Student: What surface of the target does this nanobody cover?

Tutor: A patch of helices, with neighbouring loops and strands, on a bacterial enzyme of the catechol 2,3-dioxygenase-like lactoylglutathione lyase family. The structures and binding effects, however plausible, are computed rather than measured.

Student: The target sequence is: MEFTQIKETCLYVADIKASRTFYEGILNLPVISEVQGRHVFFRCGSSVLLCFLAEVTRQEQNLPPHYAHGKLHIALEVPQDQYEAVKAQLVHSGVAITHEQSWKGALKSFYFEDPDGHVLEIVPPGIWE

The starting nanobody, numbered sequentially rather than by an antibody scheme, is: QLQLQESGPGLVKPSETLSLTCTVSGGSIIIAYYAWGWIRQPPGKGLEWIGHIYHGGLTDYNPSLENRVTISVDTSKNQFSLKLSSVTAADTAVYYCARRNLKAGAGHNYDVRGQGTLVTVSS

Computed backbone of the complex, before any changes:
Amino acid sequence: MEFTQIKETCLYVADIKASRTFYEGILNLPVISEVQGRHVFFRCGSSVLLCFLAEVTRQEQNLPPHYAHGKLHIALEVPQDQYEAVKAQLVHSGVAITHEQSWKGALKSFYFEDPDGHVLEIVPPGIWE
Amino acid sequence: QLQLQESGPGLVKPSETLSLTCTVSGGSIIIAYYAWGWIRQPPGKGLEWIGHIYHGGLTDYNPSLENRVTISVDTSKNQFSLKLSSVTAADTAVYYCARRNLKAGAGHNYDVRGQGTLVTVSS
């Protein structure tokens, strides 16, 4: 049995339009689907990022319910040669970089938050390989 | 020391457009974690949410007003604005501009508010 990727990742958010402004408007993730009062979904490469209102999915009747509270973590990968440009572009867009971490070799990653306080990270390839 | 200051005409004739500007000083309106909004208090009534605009230009409006409301941002002047069309006497109120901290959750709770400006709709 061989899984090829994590296909869907869920975050739970308080304000669908705030999440859309952040993930589409600042991070340039295309919107796949939006339902006010429930969700906004984004394309990220071959995977999808699913932002839900937790209380709506907690009470879901047509699919298995799921929800969470608190601050979650995801990392988004960019090509190594785009790392510094992506960091500068996010700062120009008003994103606060909360931490930058050095890893093996000359590799780095940086952290920031989304509107709900979820901890996002930008990573180049090579940290886990 | 972020400060918000409303400006605009205090008297508007019925059927015309109410137009207000909020000037932001001591901070920038392009910060991703805030939305910029308008609330009002009609005489003898509680506060009523009008709407807000997110960084990047998306808006969220009170459904009872949405067909008459436009909120916009001028980043070069560090300002945002309200236009409310087709006003009647029911639109007489003290109007406030305000900042919403998106990390404080859903809703229309604002962490910084201007001092307010009275707009009277009268012939």

Each candidate modifies the parent, the best design so far. The binder's L58 rests against target R20, and its K103 forms a salt bridge with target E113. Is binding worse or better with L58->F and K103->F?

Tutor: Predicted to be far worse, with no reliable pose. Phenylalanine cannot pair with E113's charge, a plausible cost, though either swap could be responsible.

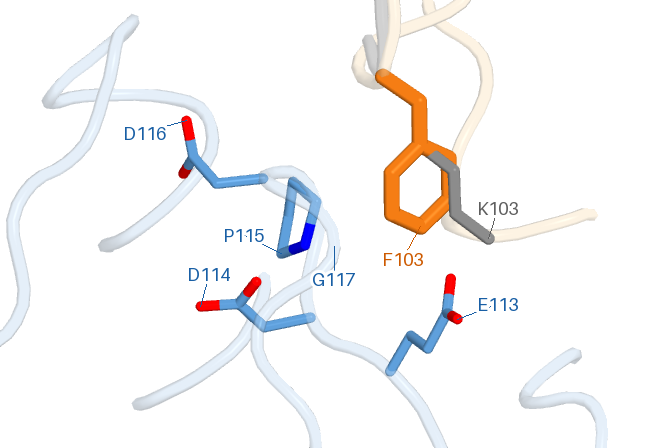
K103->F overlaid on the parent's pose near target E113 and P115, with the old side chain gray, the new orange and target residues blue. Only one of the repeated predictions is pictured each time, with dashes for its possible hydrogen bonds; only those that persist from model to model count as bonds in the text.

Student: Binder D60 lies against target K17 in a salt bridge. What does D60->S do to complex formation?

Tutor: It is predicted to be strongly disfavoured, and no clear arrangement emerges. Neutral serine probably leaves K17 without its countercharge.

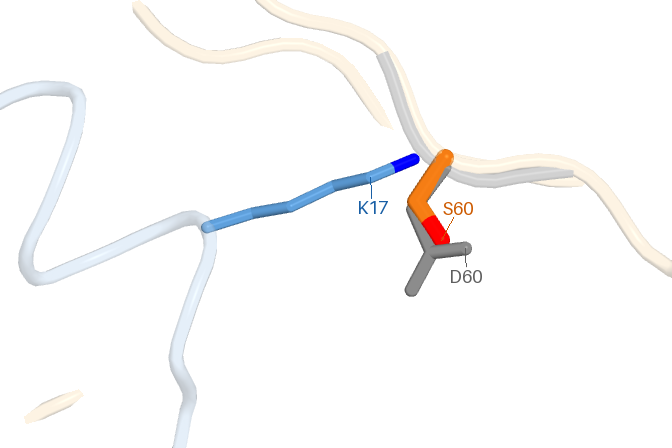
D60->S overlaid on the parent's pose beside target K17.

Student: In CDR3, R100 pairs with the target's acidic D15. Does R100->N improve, impair or maintain binding?

Tutor: It likely impairs it. The placement becomes uncertain, and asparagine presumably lacks the reach and charge to replace that salt bridge.

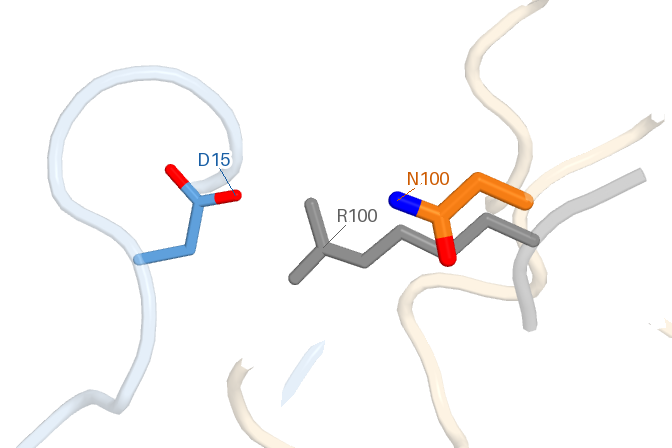
R100->N beside target D15.

Student: Binder L58 touches target R20, and binder A106 touches target A14. Worse or better with L58->Q and A106->Y?

Tutor: Far worse in the prediction, with no dependable pose. Glutamine may weaken the packing, or tyrosine may crowd A14; the effects cannot be separated.

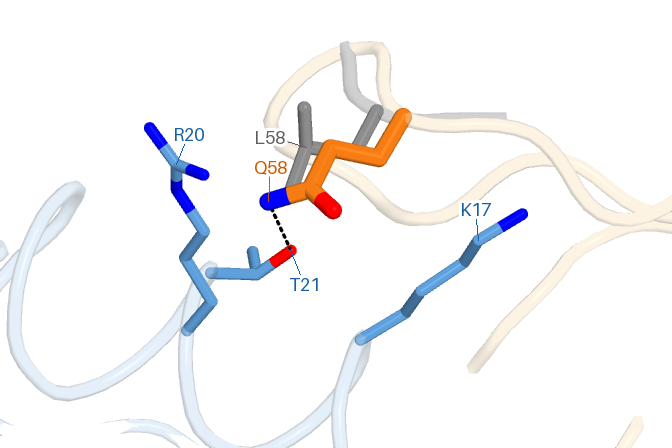
L58->Q near target K17, R20 and T21.

Student: Binder A32 shares a backbone hydrogen bond with target G94. What is expected from A32->V together with A106->P, beside target A14?

Tutor: Complex formation is predicted to be about unaffected, so the parent stays. V32 trades the hydrogen bond for packing against target F22, I26, G94 and V95, while P106 still meets A14. Binder L102 gains target P115, but D60 stops packing against K17. Gains and losses may cancel.

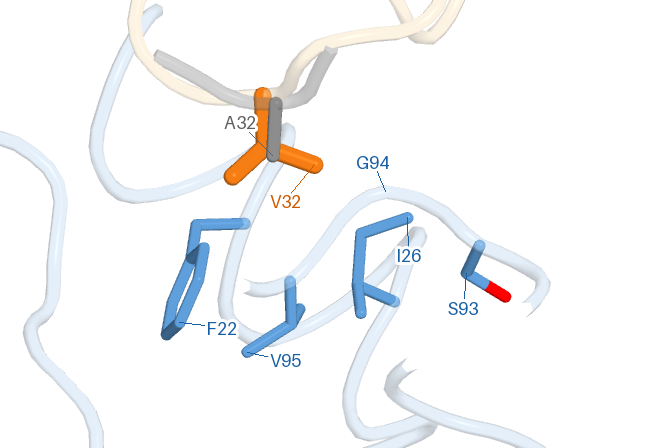
A32->V among target F22, I26, G94 and V95.

Student: Binder Y33 hydrogen-bonds to the backbone of target E113. What is your estimate for Y33->K?

Tutor: It likely impairs binding severely, leaving no convincing pose. Although E113 is acidic, this spot seems to suit tyrosine's ring and hydroxyl better than a flexible positive charge.

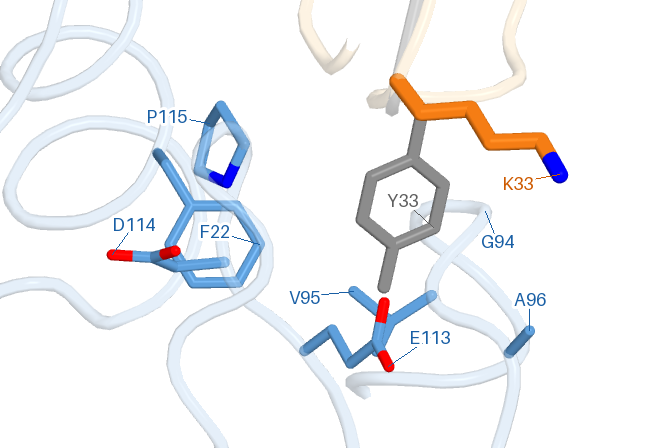
Y33->K overlaid on the parent's pose near target V95, A96 and E113.

Student: G56 in CDR2 only grazes target T21. Is binding worse or better with G56->K?

Tutor: Predicted to be better, and this becomes the parent. K56 lies against target T21 and G25, and binder L58 gains contact with K17. Lysine's long chain may cover surface that glycine cannot reach.

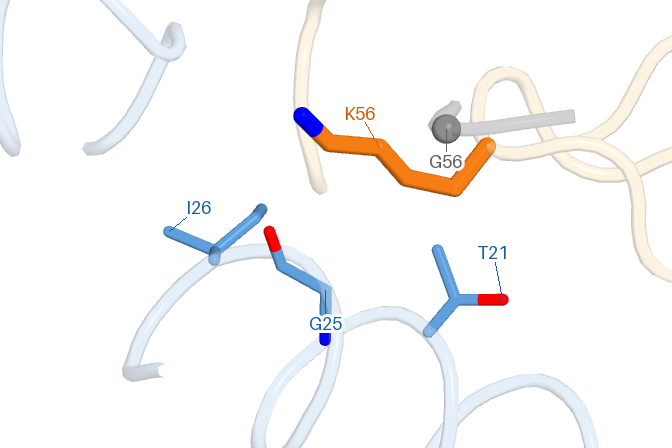
G56->K near target T21, G25 and I26.

Student: In this parent, D60 hardly meets target K17. How does D60->G affect complex formation?

Tutor: It is predicted to be strongly disfavoured, with no trustworthy placement. So faint a contact does not explain that. Since serine also fares badly, the negative charge may matter even without close packing.

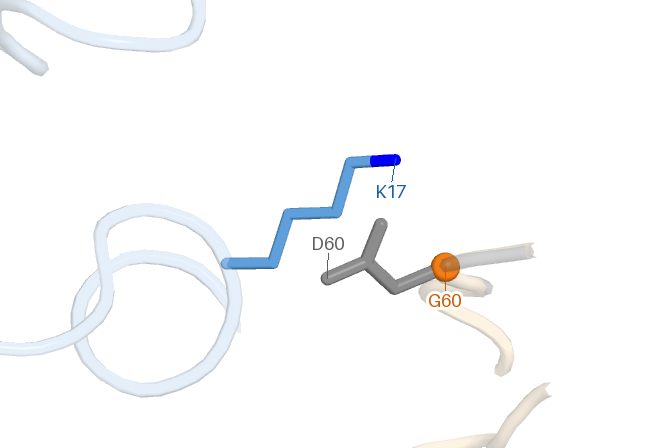
D60->G overlaid on the parent's pose beside target K17.

Student: Binder I30 skims target H92, S93 and G94, while K56 touches target T21 and G25, and A106 touches A14. Do I30->N, K56->G and A106->G improve, impair or maintain binding?

Tutor: They likely maintain it, and the parent stays. N30 hydrogen-bonds to H92's backbone, binder A32 bonds to G94, and binder Y33 packs against E113 and D114. Both glycines make only glancing contact, perhaps offsetting those gains.

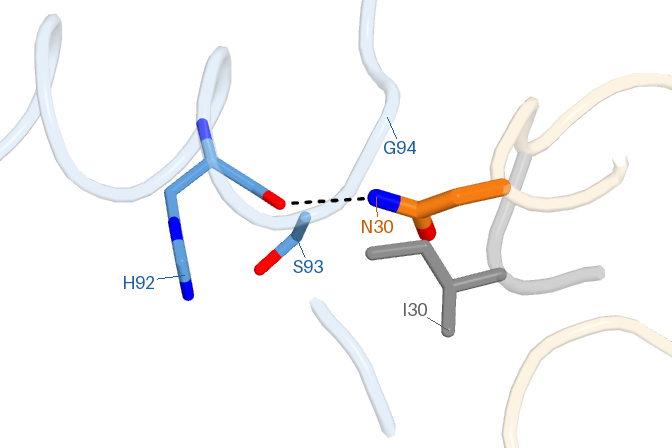
I30->N near target H92, S93 and G94.

Student: Binder K103 has its salt bridge to target E113. Worse or better with K103->N alone?

Tutor: Worse, by prediction. N103 settles against target P115, which apparently does not repay the lost charge pair.

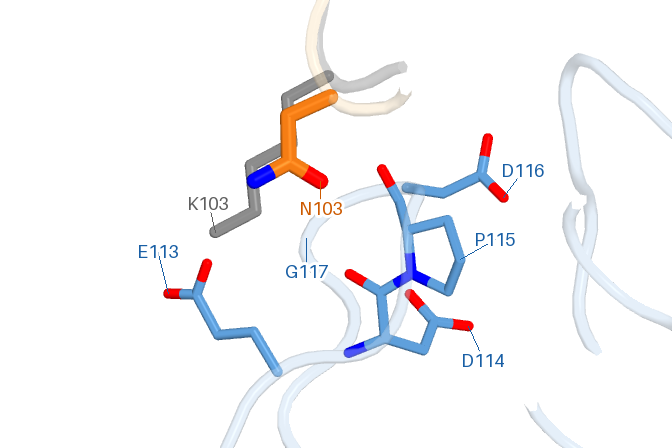
K103->N near target E113, P115 and G117.

Student: Binder I31 brushes target G94. What follows from I31->S with K56->G and A106->G, removing the side chains against target T21, G25 and A14?

Tutor: Complex formation is predicted to be favoured, and all three swaps carry forward. S31 and G106 barely reach the target, and G56 has no steady contact. However, binder A32 bonds to G94 and packs against V95, while binder Y33 bonds to A96's backbone. The same glycines give no net gain alongside I30->N, so serine may help CDR1 settle, but it is never tested alone.

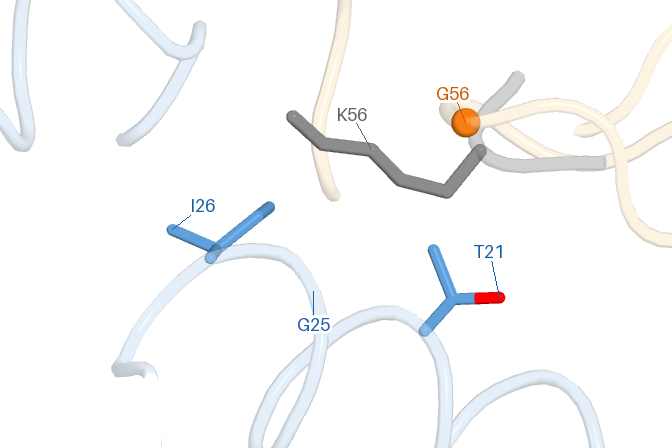
K56->G near target T21, G25 and I26.

Student: Binder Y33 now lies against target V95, A96 and E113, bonding to the backbones of the latter two. Binder Y54 covers target D15, K17, A18 and T21, hydrogen-bonding to D15. Worse or better with Y33->V and Y54->I?

Tutor: Far worse is the prediction, without a credible pose. Smaller branched side chains probably cannot replace the broad rings and their hydroxyls, though each swap's share is unknown.

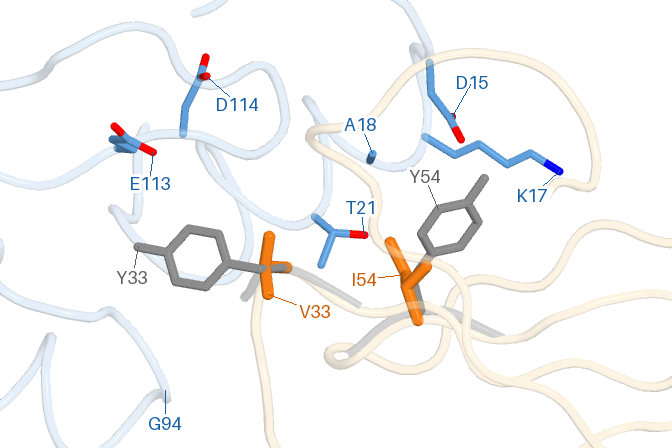
Y33->V and Y54->I overlaid on the parent's pose near target D15, K17, A18, T21 and E113.

Student: Here binder I30 rests on target S93, and binder H55 on target I26. What do you predict for I30->N with H55->L?

Tutor: Complex formation is predicted to be favoured, making this the parent. N30 hydrogen-bonds to target H92's backbone, while L55 only skims T21 and S93. The amide's bond may help, but it also appears in an earlier candidate with no net gain, so neither swap earns sole credit.

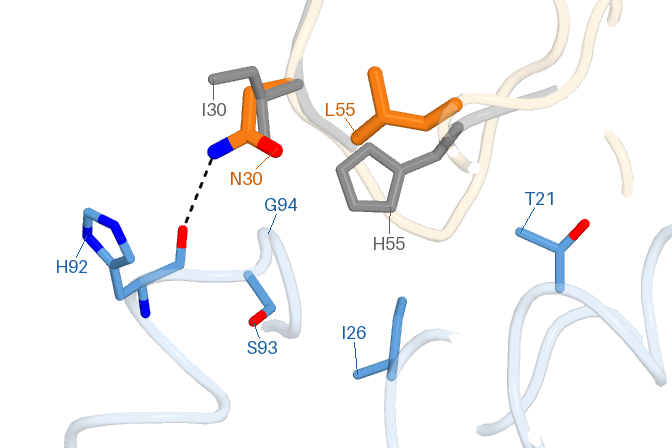
I30->N and H55->L near target T21, I26, H92 and S93.

Student: Binder L102 sits against target A18 and P115. Does L102->I improve, impair or maintain binding?

Tutor: It likely impairs it greatly. I102 keeps both partners, but binder L58 shifts from K17 to T21, and K103 loses its packing against E113. Branching nearer the backbone may disturb the fit, although these modest changes hardly explain so large a drop.

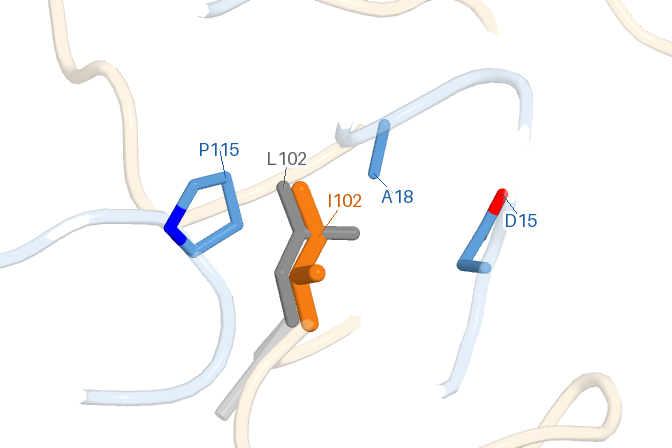
L102->I near target D15, A18 and P115.

Student: Binder A32 touches target F22 and V95 and bonds to G94; L55 skims T21 and S93. Binder K103 packs and pairs with E113 and shares a backbone bond with P115. Worse or better with A32->V, L55->Y and K103->R?

Tutor: Predicted to be far worse. V32 and Y55 both reach target I26, and R103 keeps lysine's contacts while adding target G117. Yet the G94 bond disappears, and binder Y33 loses V95. Extra bulk may displace CDR1, but no single swap can be blamed.

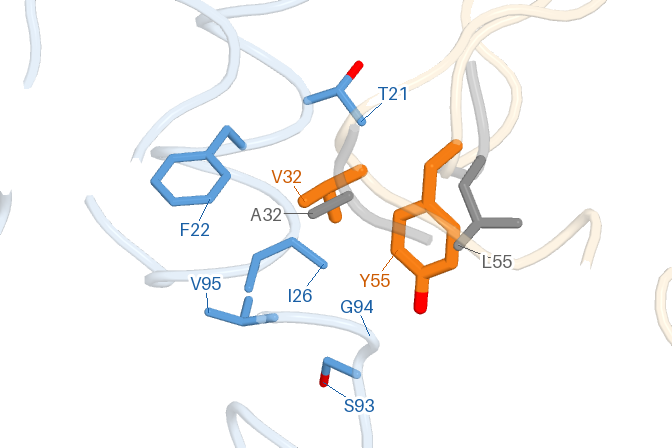
A32->V and L55->Y near target F22, I26, G94 and V95.

Student: With binder L102 against target A18 and P115, and K103 holding E113 and P115, how do L102->Y and K103->L affect complex formation?

Tutor: It is predicted to be strongly disfavoured, with no well-defined pose. Leucine cannot form the salt bridge, and tyrosine may be too large for its site.

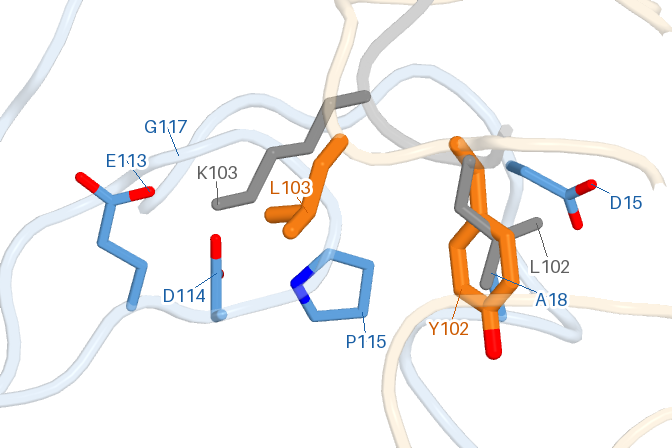
K103->L and L102->Y near target A18, E113 and P115.

Student: Which design comes out best overall?

Tutor: The one carrying I30->N, I31->S, H55->L and A106->G, with position 56 back to glycine. Its predicted binding is far better than the start's, with moderate confidence in the modelled interface.

Its sequence is: QLQLQESGPGLVKPSETLSLTCTVSGGSINSAYYAWGWIRQPPGKGLEWIGHIYLGGLTDYNPSLENRVTISVDTSKNQFSLKLSSVTAADTAVYYCARRNLKAGGGHNYDVRGQGTLVTVSS

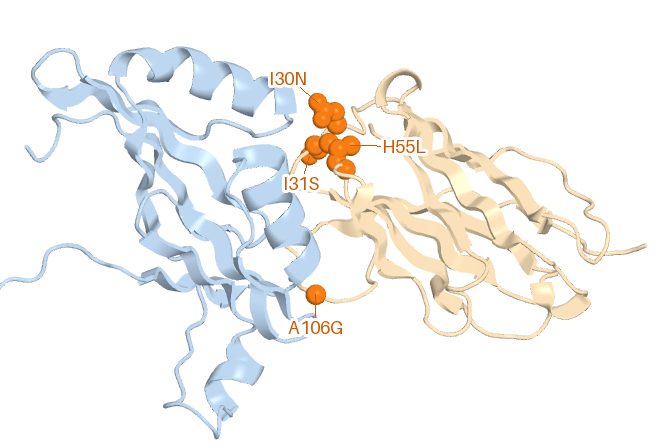
The final complex, with the target pale blue, the binder pale orange and side chains differing from the start as orange spheres.

Student: So what does this target want from a binder?

Tutor: The predictions favour matched charges: binder R100 against target D15, K103 against E113, and an acidic D60 near K17, even without a firm final contact. They favour tyrosines at binder positions 33 and 54, combining packing with hydrogen bonds, and leucine at 102 against target A18 and P115. Binder L58 and T59's backbone also hold K17, though neither is tested alone.

In CDR1, the favoured combination is small or polar: N30 and A32 bond to the target's backbone at H92 and G94, with S31 between them. The predictions argue against neutralising the charged positions, replacing the tyrosines, reshaping L102, or enlarging several interface side chains at once.